# Designing a minibinder against a Mucilaginibacter MmcQ/YjbR protein

The target is an MmcQ/YjbR family DNA-binding protein from Mucilaginibacter.

Target sequence: MASPTMAFMQFIRGYLLPLPGVTESMHFEDPAFYVNGKMLAIVKVKDYMLSIHTIERDKWMTADPHTFFITPHFINYKYMLVRLETVSLADVKELIITAYVTRATKKLIKDYEEMKLNGDLNDKTDD

Starting binder: GEDLEDLLDDLEFMLYSKLPDEEVDEVIESLKSALKKAKKDEEAEEFIEKLLKRIKKIFEKYVGKGAAKQLAKQVKYQVEQFIFNQQ

In silico complex, binder last:
């Protein structure tokens, strides 16, 4: 039986890794995802949380401050913590795409848009 | 600029809680200084390579050899991507 963490890893790898230029590496015990040499997200395995780059932090935290939050460490960074037990996968997909288009190059975004038009991306949304 | 600040923020965020705060600050300030000079002086690239080796030694003191090797490779990758994107 897959643990909740393994199920989430299956989902996030399936969604992130097909995006042009996205790579995964291990940050100690936590999987981390990058594009263009910039961090997109870290799955904090032991905490069952996602740390993700976002330019819309206030929007998310206002909508659901239990699920979307920061600690004092995060005040000066454009990252947000996400409780995986309460977040919807649709919101995770939105967070991922915003992070990607913010941090990828123009060329990579163009490649992504072409893949979308050709139906080559895993673009399912579940609540 | 903005790309340098993004890199340094990502690296600082990545290193937080893995090294003492003073060491994180020193690593980040050293990289900031070196990368600002590299924009102005191509000879600084050798200086950056030497700095990355010293940073790896710092990692080894706190996180063990295997983890330090992986972390140093990731730092080097991000620094190299930053330098490439400046062209």
């Amino acid at each position: 039986m897959a643990s909740p963490t393994m199920a989430f890893m299956q989902f996030i790898r399936g969604y992130l890794l097909p995006l042009p230029g996205v790579t995964e590496s291990m940050h100690f015990e936590d999987p981390a995802f990058y594009v263009n040499g910039k961090m997109l997200a870290i799955v904090k395995v032991k905490d069952y949380m996602l740390s993700i780059h976002t330019i819309e932090r206030d929007k998310w935290m206002t909508a659901d401050p239990h699920t979307f939050f920061i600690t004092p460490h995060f005040i000066n960074y454009k990252y947000m913590l996400v409780r995986l037990e309460t977040v919807s996968l649709a919101d995770v997909k939105e967070l991922i795409i915003t992070a990607y288009v913010t941090r990828a190059t123009k060329k990579l975004i163009k490649d992504y848009e072409e893949m979308k038009l050709n139906g080559d991306l895993n673009d399912k949304t579940d609540d | 600029g903005e790309d340098l600040e993004d890199l340094l923020d990502d690296l600082e965020f990545m290193l937080y809680s893995k090294l003492p705060d003073e060491e994180v600050d020193e690593v980040i300030e050293s990289l900031k200084s070196a990368l600002k000079k590299a924009k102005k002086d191509e000879e600084a690239e050798e200086f950056i390579e030497k700095l990355l080796k010293r940073i790896k030694k710092i990692f080894e003191k706190y996180v063990g050899k295997g983890a330090a090797k992986q972390l140093a490779k990731q730092v080097k990758y991000q620094v190299e991507q930053f330098i490439f994107n400046q062209q």

All structures and outcomes here are computed predictions, untested by experiment.

## D6P

Asp6, in the binder's first helix, forms a salt bridge with target Lys38. Proline here is predicted to impair binding, and the model cannot place the mutant reliably. Losing the charge and straining the helix may both contribute. The starting design remains the current lead.

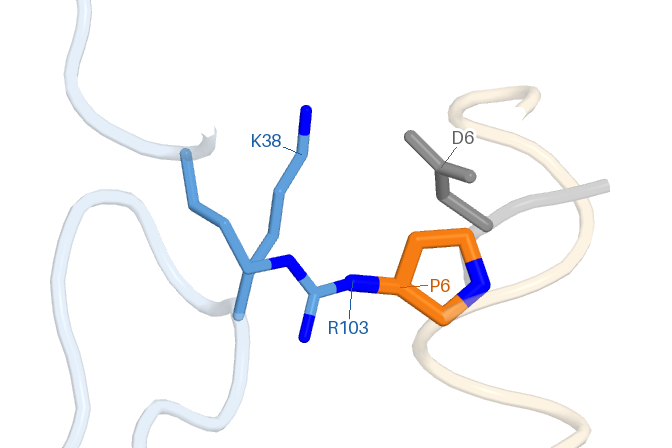
D6P with target Lys38 and Arg103, showing the old side chain in gray, the new one in orange and target residues in blue. Dashes in these pictures mark polar contacts in a single prediction; the text counts only contacts that most of the models share.

## D10E

Binder Asp10 pairs with target Arg103 and hydrogen-bonds to the target's Tyr79 and Met39 backbone. Lengthening it to glutamate is disfavored by the calculation, and no convincing binding arrangement emerges. The charge is unchanged, so the carboxylate's reach probably matters.

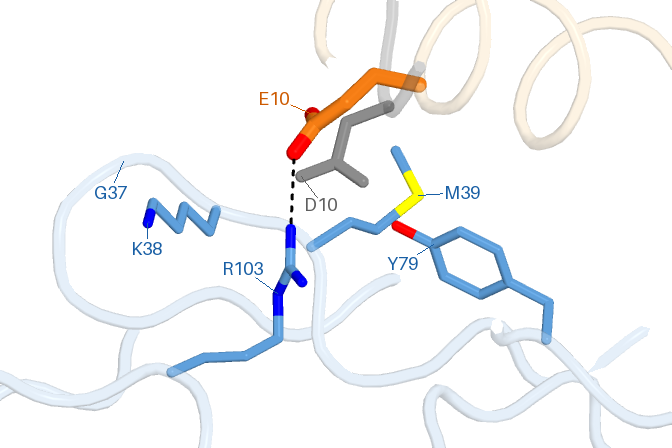
D10E with target Lys38, Met39, Tyr79 and Arg103.

## K18Y

Binder Lys18 rests against target Phe28. With tyrosine in its place, the modelled interface improves. Tyr18 keeps that contact, and an aromatic ring plausibly suits Phe28 better than a flexible, charged chain. This mutant becomes the current lead.

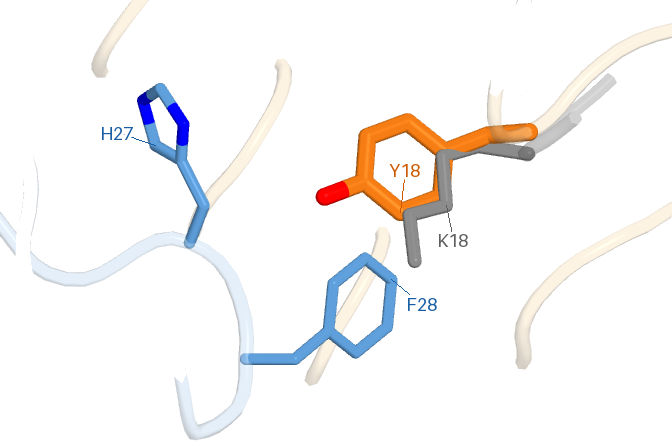
K18Y with target His27 and Phe28.

## D10M

Methionine replaces binder Asp10, the polar partner of target Met39, Tyr79 and Arg103. The change is predicted to be severely damaging, leaving the binder's placement uncertain. A nonpolar chain presumably cannot stand in for the carboxylate's salt bridge and hydrogen bonds.

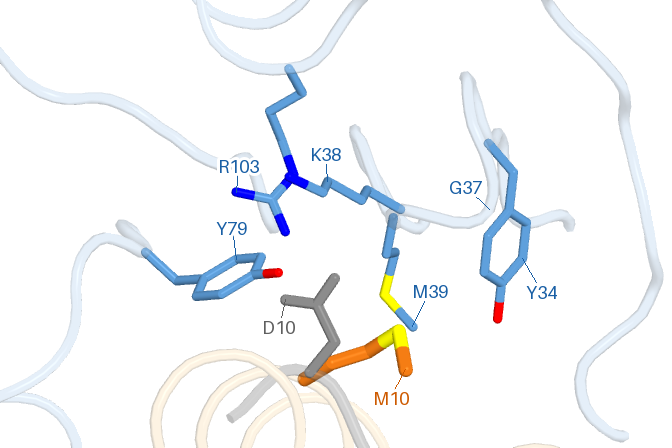
D10M with target Tyr34, Met39, Tyr79 and Arg103.

## A67P

Ala67, in the binder's fourth helix, touches target Phe28. Proline is predicted to be tolerated but brings no gain, so alanine stays. Pro67 meets the same ring, suggesting that either compact nonpolar residue will serve.

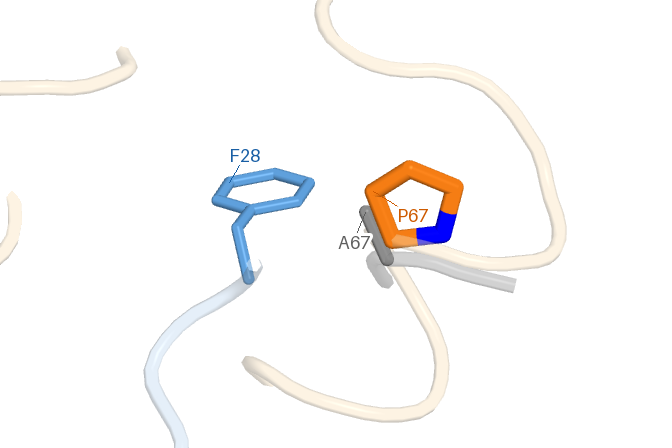
A67P with target Phe28.

## Q81L

Farther along that helix, binder Gln81 lies against target Gly37. Leucine leaves predicted binding about the same and is not kept. It touches target Asn36 instead, while contacts gained and lost elsewhere may cancel out.

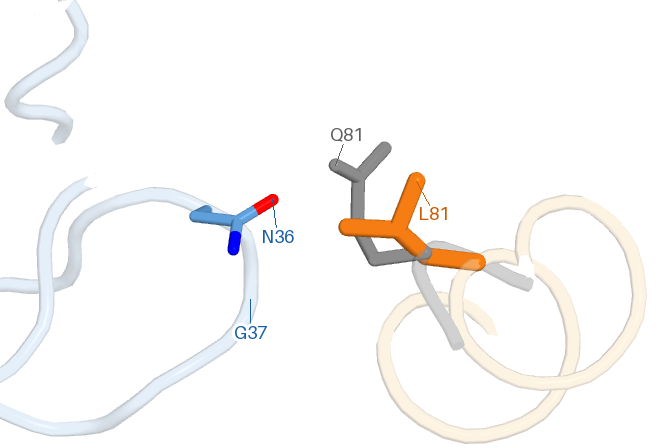
Q81L with target Asn36 and Gly37.

## E12L

Glu12, in the binder's first helix, leans on target Tyr77 and hydrogen-bonds to it. With leucine, the modelled interface deteriorates. Leu12 still touches the tyrosine but cannot make the hydrogen bond, a likely cost that new contacts nearby do not appear to repay.

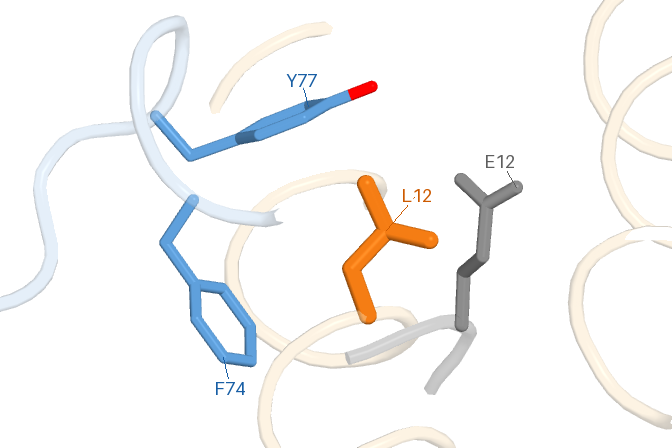
E12L with target Phe74 and Tyr77.

## E46P

Glu46, in the binder's third helix, has no consistent contact with the target. Proline is favored by the calculation and joins the current lead. It has no steady target partner either, although the binder's own Tyr77 gains contacts with target Tyr34 and the Gly37 backbone. The contacts do not explain how this distant change acts.

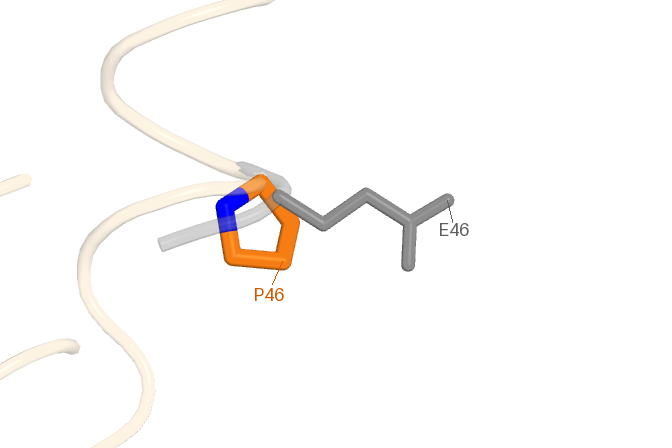
E46P, with no target residue near enough to show.

## S17P

Ser17, in the binder's first helix, has no regular partner on the target. Proline makes little difference to predicted binding and is not adopted. Pro17 finds no partner either, and its place late in the helix may limit any disruption.

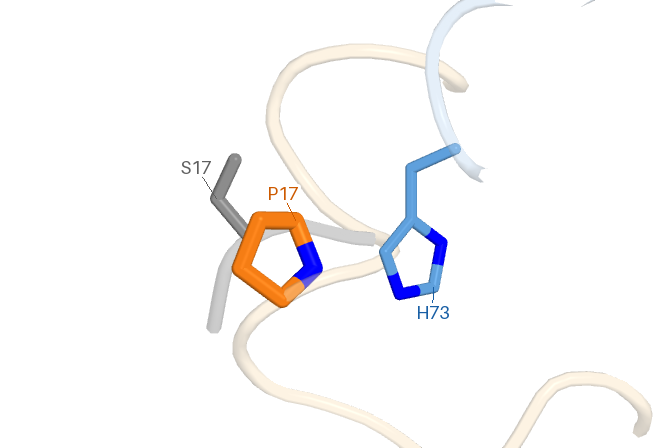
S17P with target His73.

## D6E

In the current lead, binder Asp6 forms salt bridges with target Lys38 and Arg103. The glutamate mutant is less likely to bind, by the model. Those bridges survive, but binder Asp3 loses its bridge to target Lys38, and binder Asp10 its bond to the target's Met39 backbone. The longer chain may nudge the neighboring acids out of position.

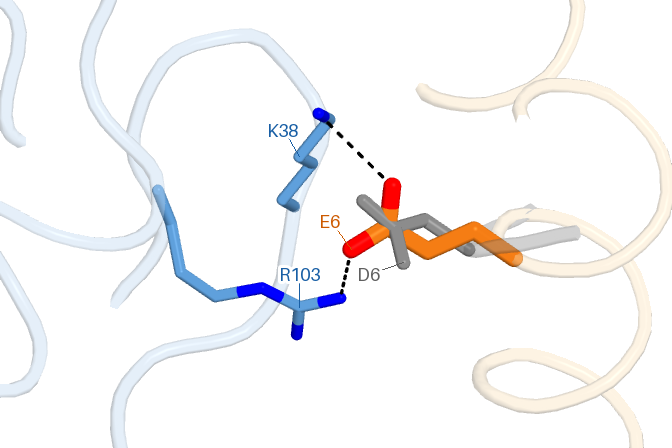
D6E with target Lys38 and Arg103.

## Q74S

Gln74, in the binder's fourth helix, hydrogen-bonds to Ser25 and Tyr34 on the target's strands. Serine is predicted to improve binding greatly, giving a new current lead. Ser74 only grazes this surface, but binder Leu71 now reaches target His27, and binder Ser17 hydrogen-bonds to target His73. A smaller side chain may let the binder settle more snugly.

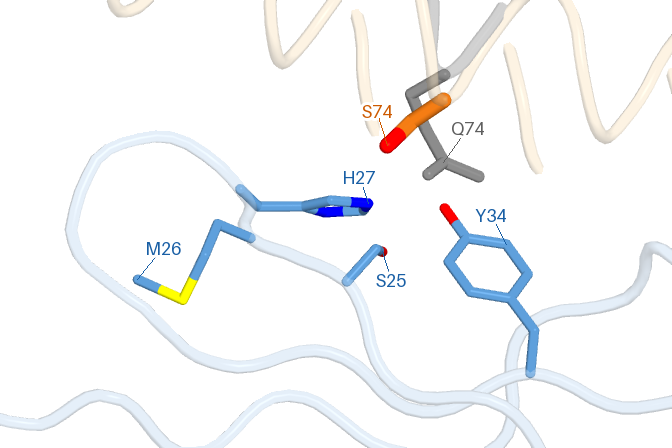
Q74S with target Ser25, Met26, His27 and Tyr34.

## S17L/L71Y

This mutant changes binder Ser17, bonded to target His73, and binder Leu71, which touches target His27. The calculation strongly disfavors the pair. Leu17 merely brushes target Ile42 and Lys44, Tyr71 meets target Phe28, and binder Phe13 loses its hold on His73. Extra bulk may shift the binder, though neither change can be singled out.

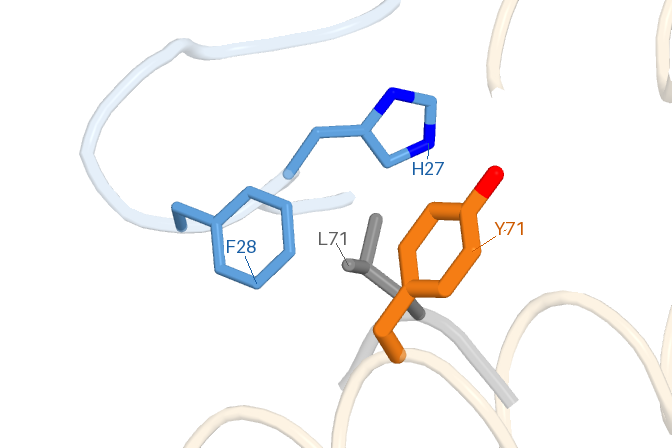
L71Y with target His27 and Phe28.

## D10R/L71S

Arginine replaces binder Asp10, partner of target Met39, Tyr79 and Arg103, while serine replaces binder Leu71 beside target His27. By the model, this mutant is far less likely to bind. No dependable complex emerges. Repulsion from Arg103 and lost packing at His27 are both plausible causes, and this pair cannot separate them.

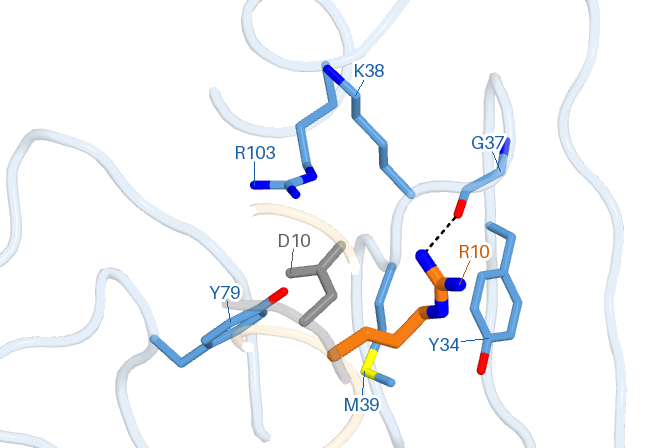
D10R with target Lys38, Met39, Tyr79 and Arg103.

## D9P

Binder Asp9 sits against target Tyr77. With proline, the modelled interface deteriorates sharply, and the binder has no well-defined position. Proline lacks the backbone hydrogen that helices rely on, so it may distort the middle of the first helix, right beside binder Asp10.

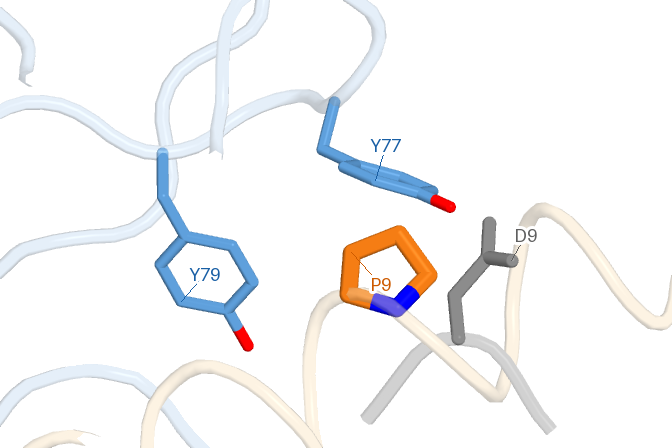
D9P with target Tyr77 and Tyr79.

## K76R/Q78M

In the binder's fourth helix, Lys76 has no lasting target contact, while Gln78 touches and hydrogen-bonds to target Tyr34. The double change is predicted to be advantageous, and both enter the current lead. Arg76 still lacks a steady partner, and Met78 lies against Tyr34. Methionine may suit that aromatic ring, but neither change is tested alone.

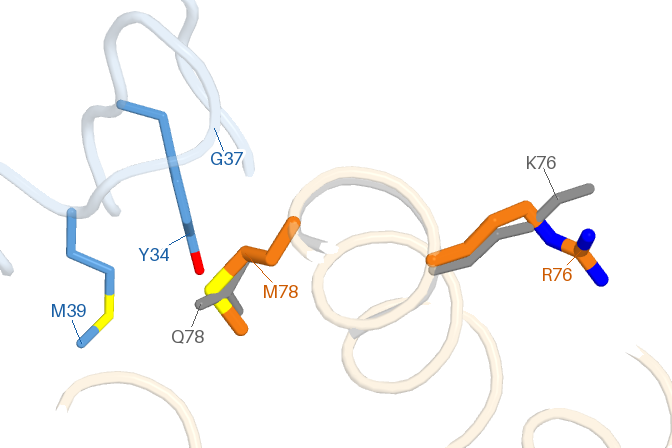
K76R/Q78M with target Tyr34, Gly37 and Met39.

## Q81E

Binder Gln81 now touches both Asn36 and Gly37 in a target loop. Glutamate is neither favored nor disfavored by the calculation, so glutamine stays. The same contacts persist, suggesting that negative charge matters little here.

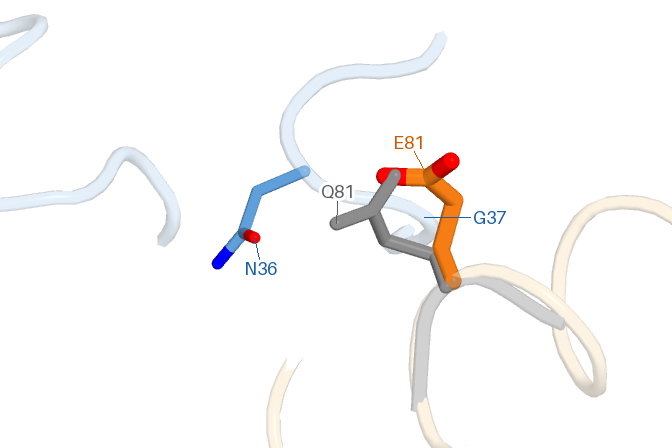
Q81E with target Asn36 and Gly37.

## Q81R

Arginine replaces binder Gln81 against the same target loop. The change is predicted to be tolerated, and the current lead stands. Arg81 keeps the contacts and adds a hydrogen bond to target Asn36, perhaps worth little in competition with water.

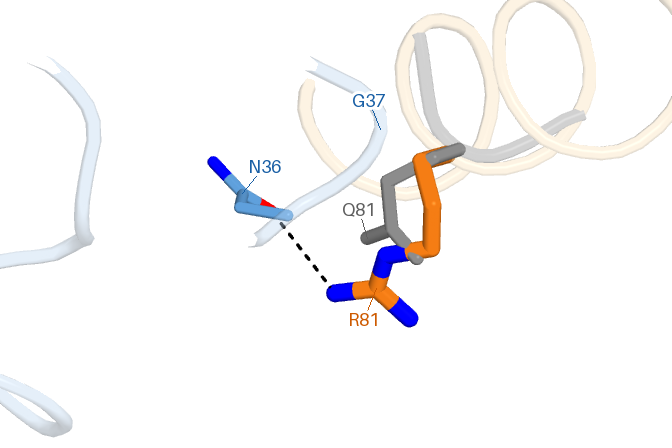
Q81R with target Asn36 and Gly37.

## D10R

Binder Asp10, still bonded to target Met39, Tyr79 and Arg103, becomes arginine with no accompanying change. This is predicted to impair binding severely, and the model finds no reliable fit. The change is therefore enough by itself, probably because a long, positive chain cannot replace a short acid facing Arg103.

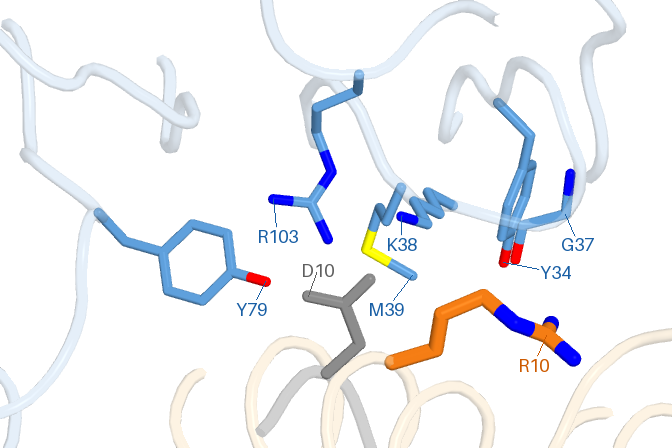
D10R with target Gly37, Lys38, Met39, Tyr79 and Arg103.

## Y16V

Tyr16, in the binder's first helix, rests on target His73. Valine is heavily disfavored by the calculation. It still touches His73, but binder Asp9, Ser74 and Gln81 lose contacts with target Tyr77, Ser25 and Asn36, respectively. Valine offers less surface and fits helices less well, and either trait could unsettle the binder.

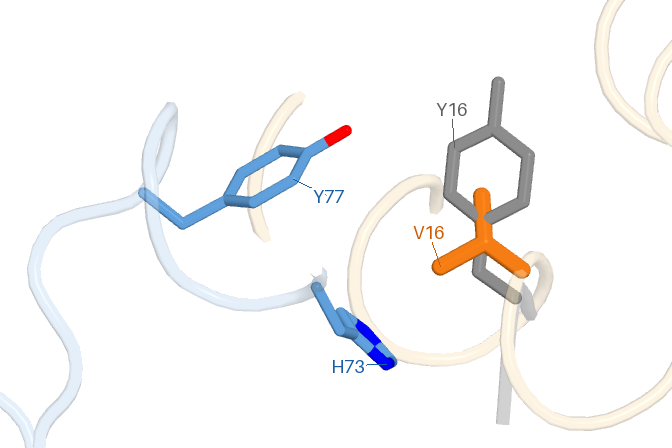
Y16V with target His73 and Tyr77.

## The resulting design: K18Y/E46P/Q74S/K76R/Q78M

The best design carries these five changes. The calculation favors it far above the start and models its interface with confidence.

Final binder: GEDLEDLLDDLEFMLYSYLPDEEVDEVIESLKSALKKAKKDEEAEPFIEKLLKRIKKIFEKYVGKGAAKQLAKSVRYMVEQFIFNQQ

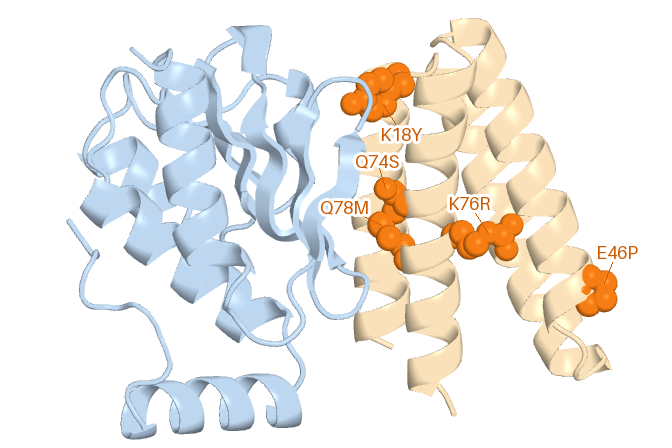
The final complex, with the target in pale blue, the binder in pale orange and side chains that differ from the start as orange spheres.

## What this target wants from a binder

The predictions favor an acidic first helix, with binder Asp3, Asp6 and Asp10 facing the target's Lys38 and Arg103 patch. Length matters as well as charge, since even glutamate is disfavored at positions 6 and 10. Asp10 also bonds to the target's Tyr79 and Met39 backbone, and no replacement tried matches it.

Farther along, the predictions favor binder Glu12 bonding to target Tyr77, and aromatic rings at 16 and 18 against target His73 and Phe28. Binder Phe13, never varied, nestles among target His73, Phe74, Tyr77 and Tyr79.

On the binder's fourth helix, the model prefers a small serine at 74, facing target Ser25 and Tyr34, and it favors Met78 together with Arg76. Position 81 accepts nonpolar, acidic and basic side chains without benefit.

The predictions argue against proline at binder positions 6 and 9, leucine at 12, valine at 16, and enlarging 17 and 71 together. Proline's effect depends on its location, as it is tolerated at 17 and 67 and favored at 46, away from the interface.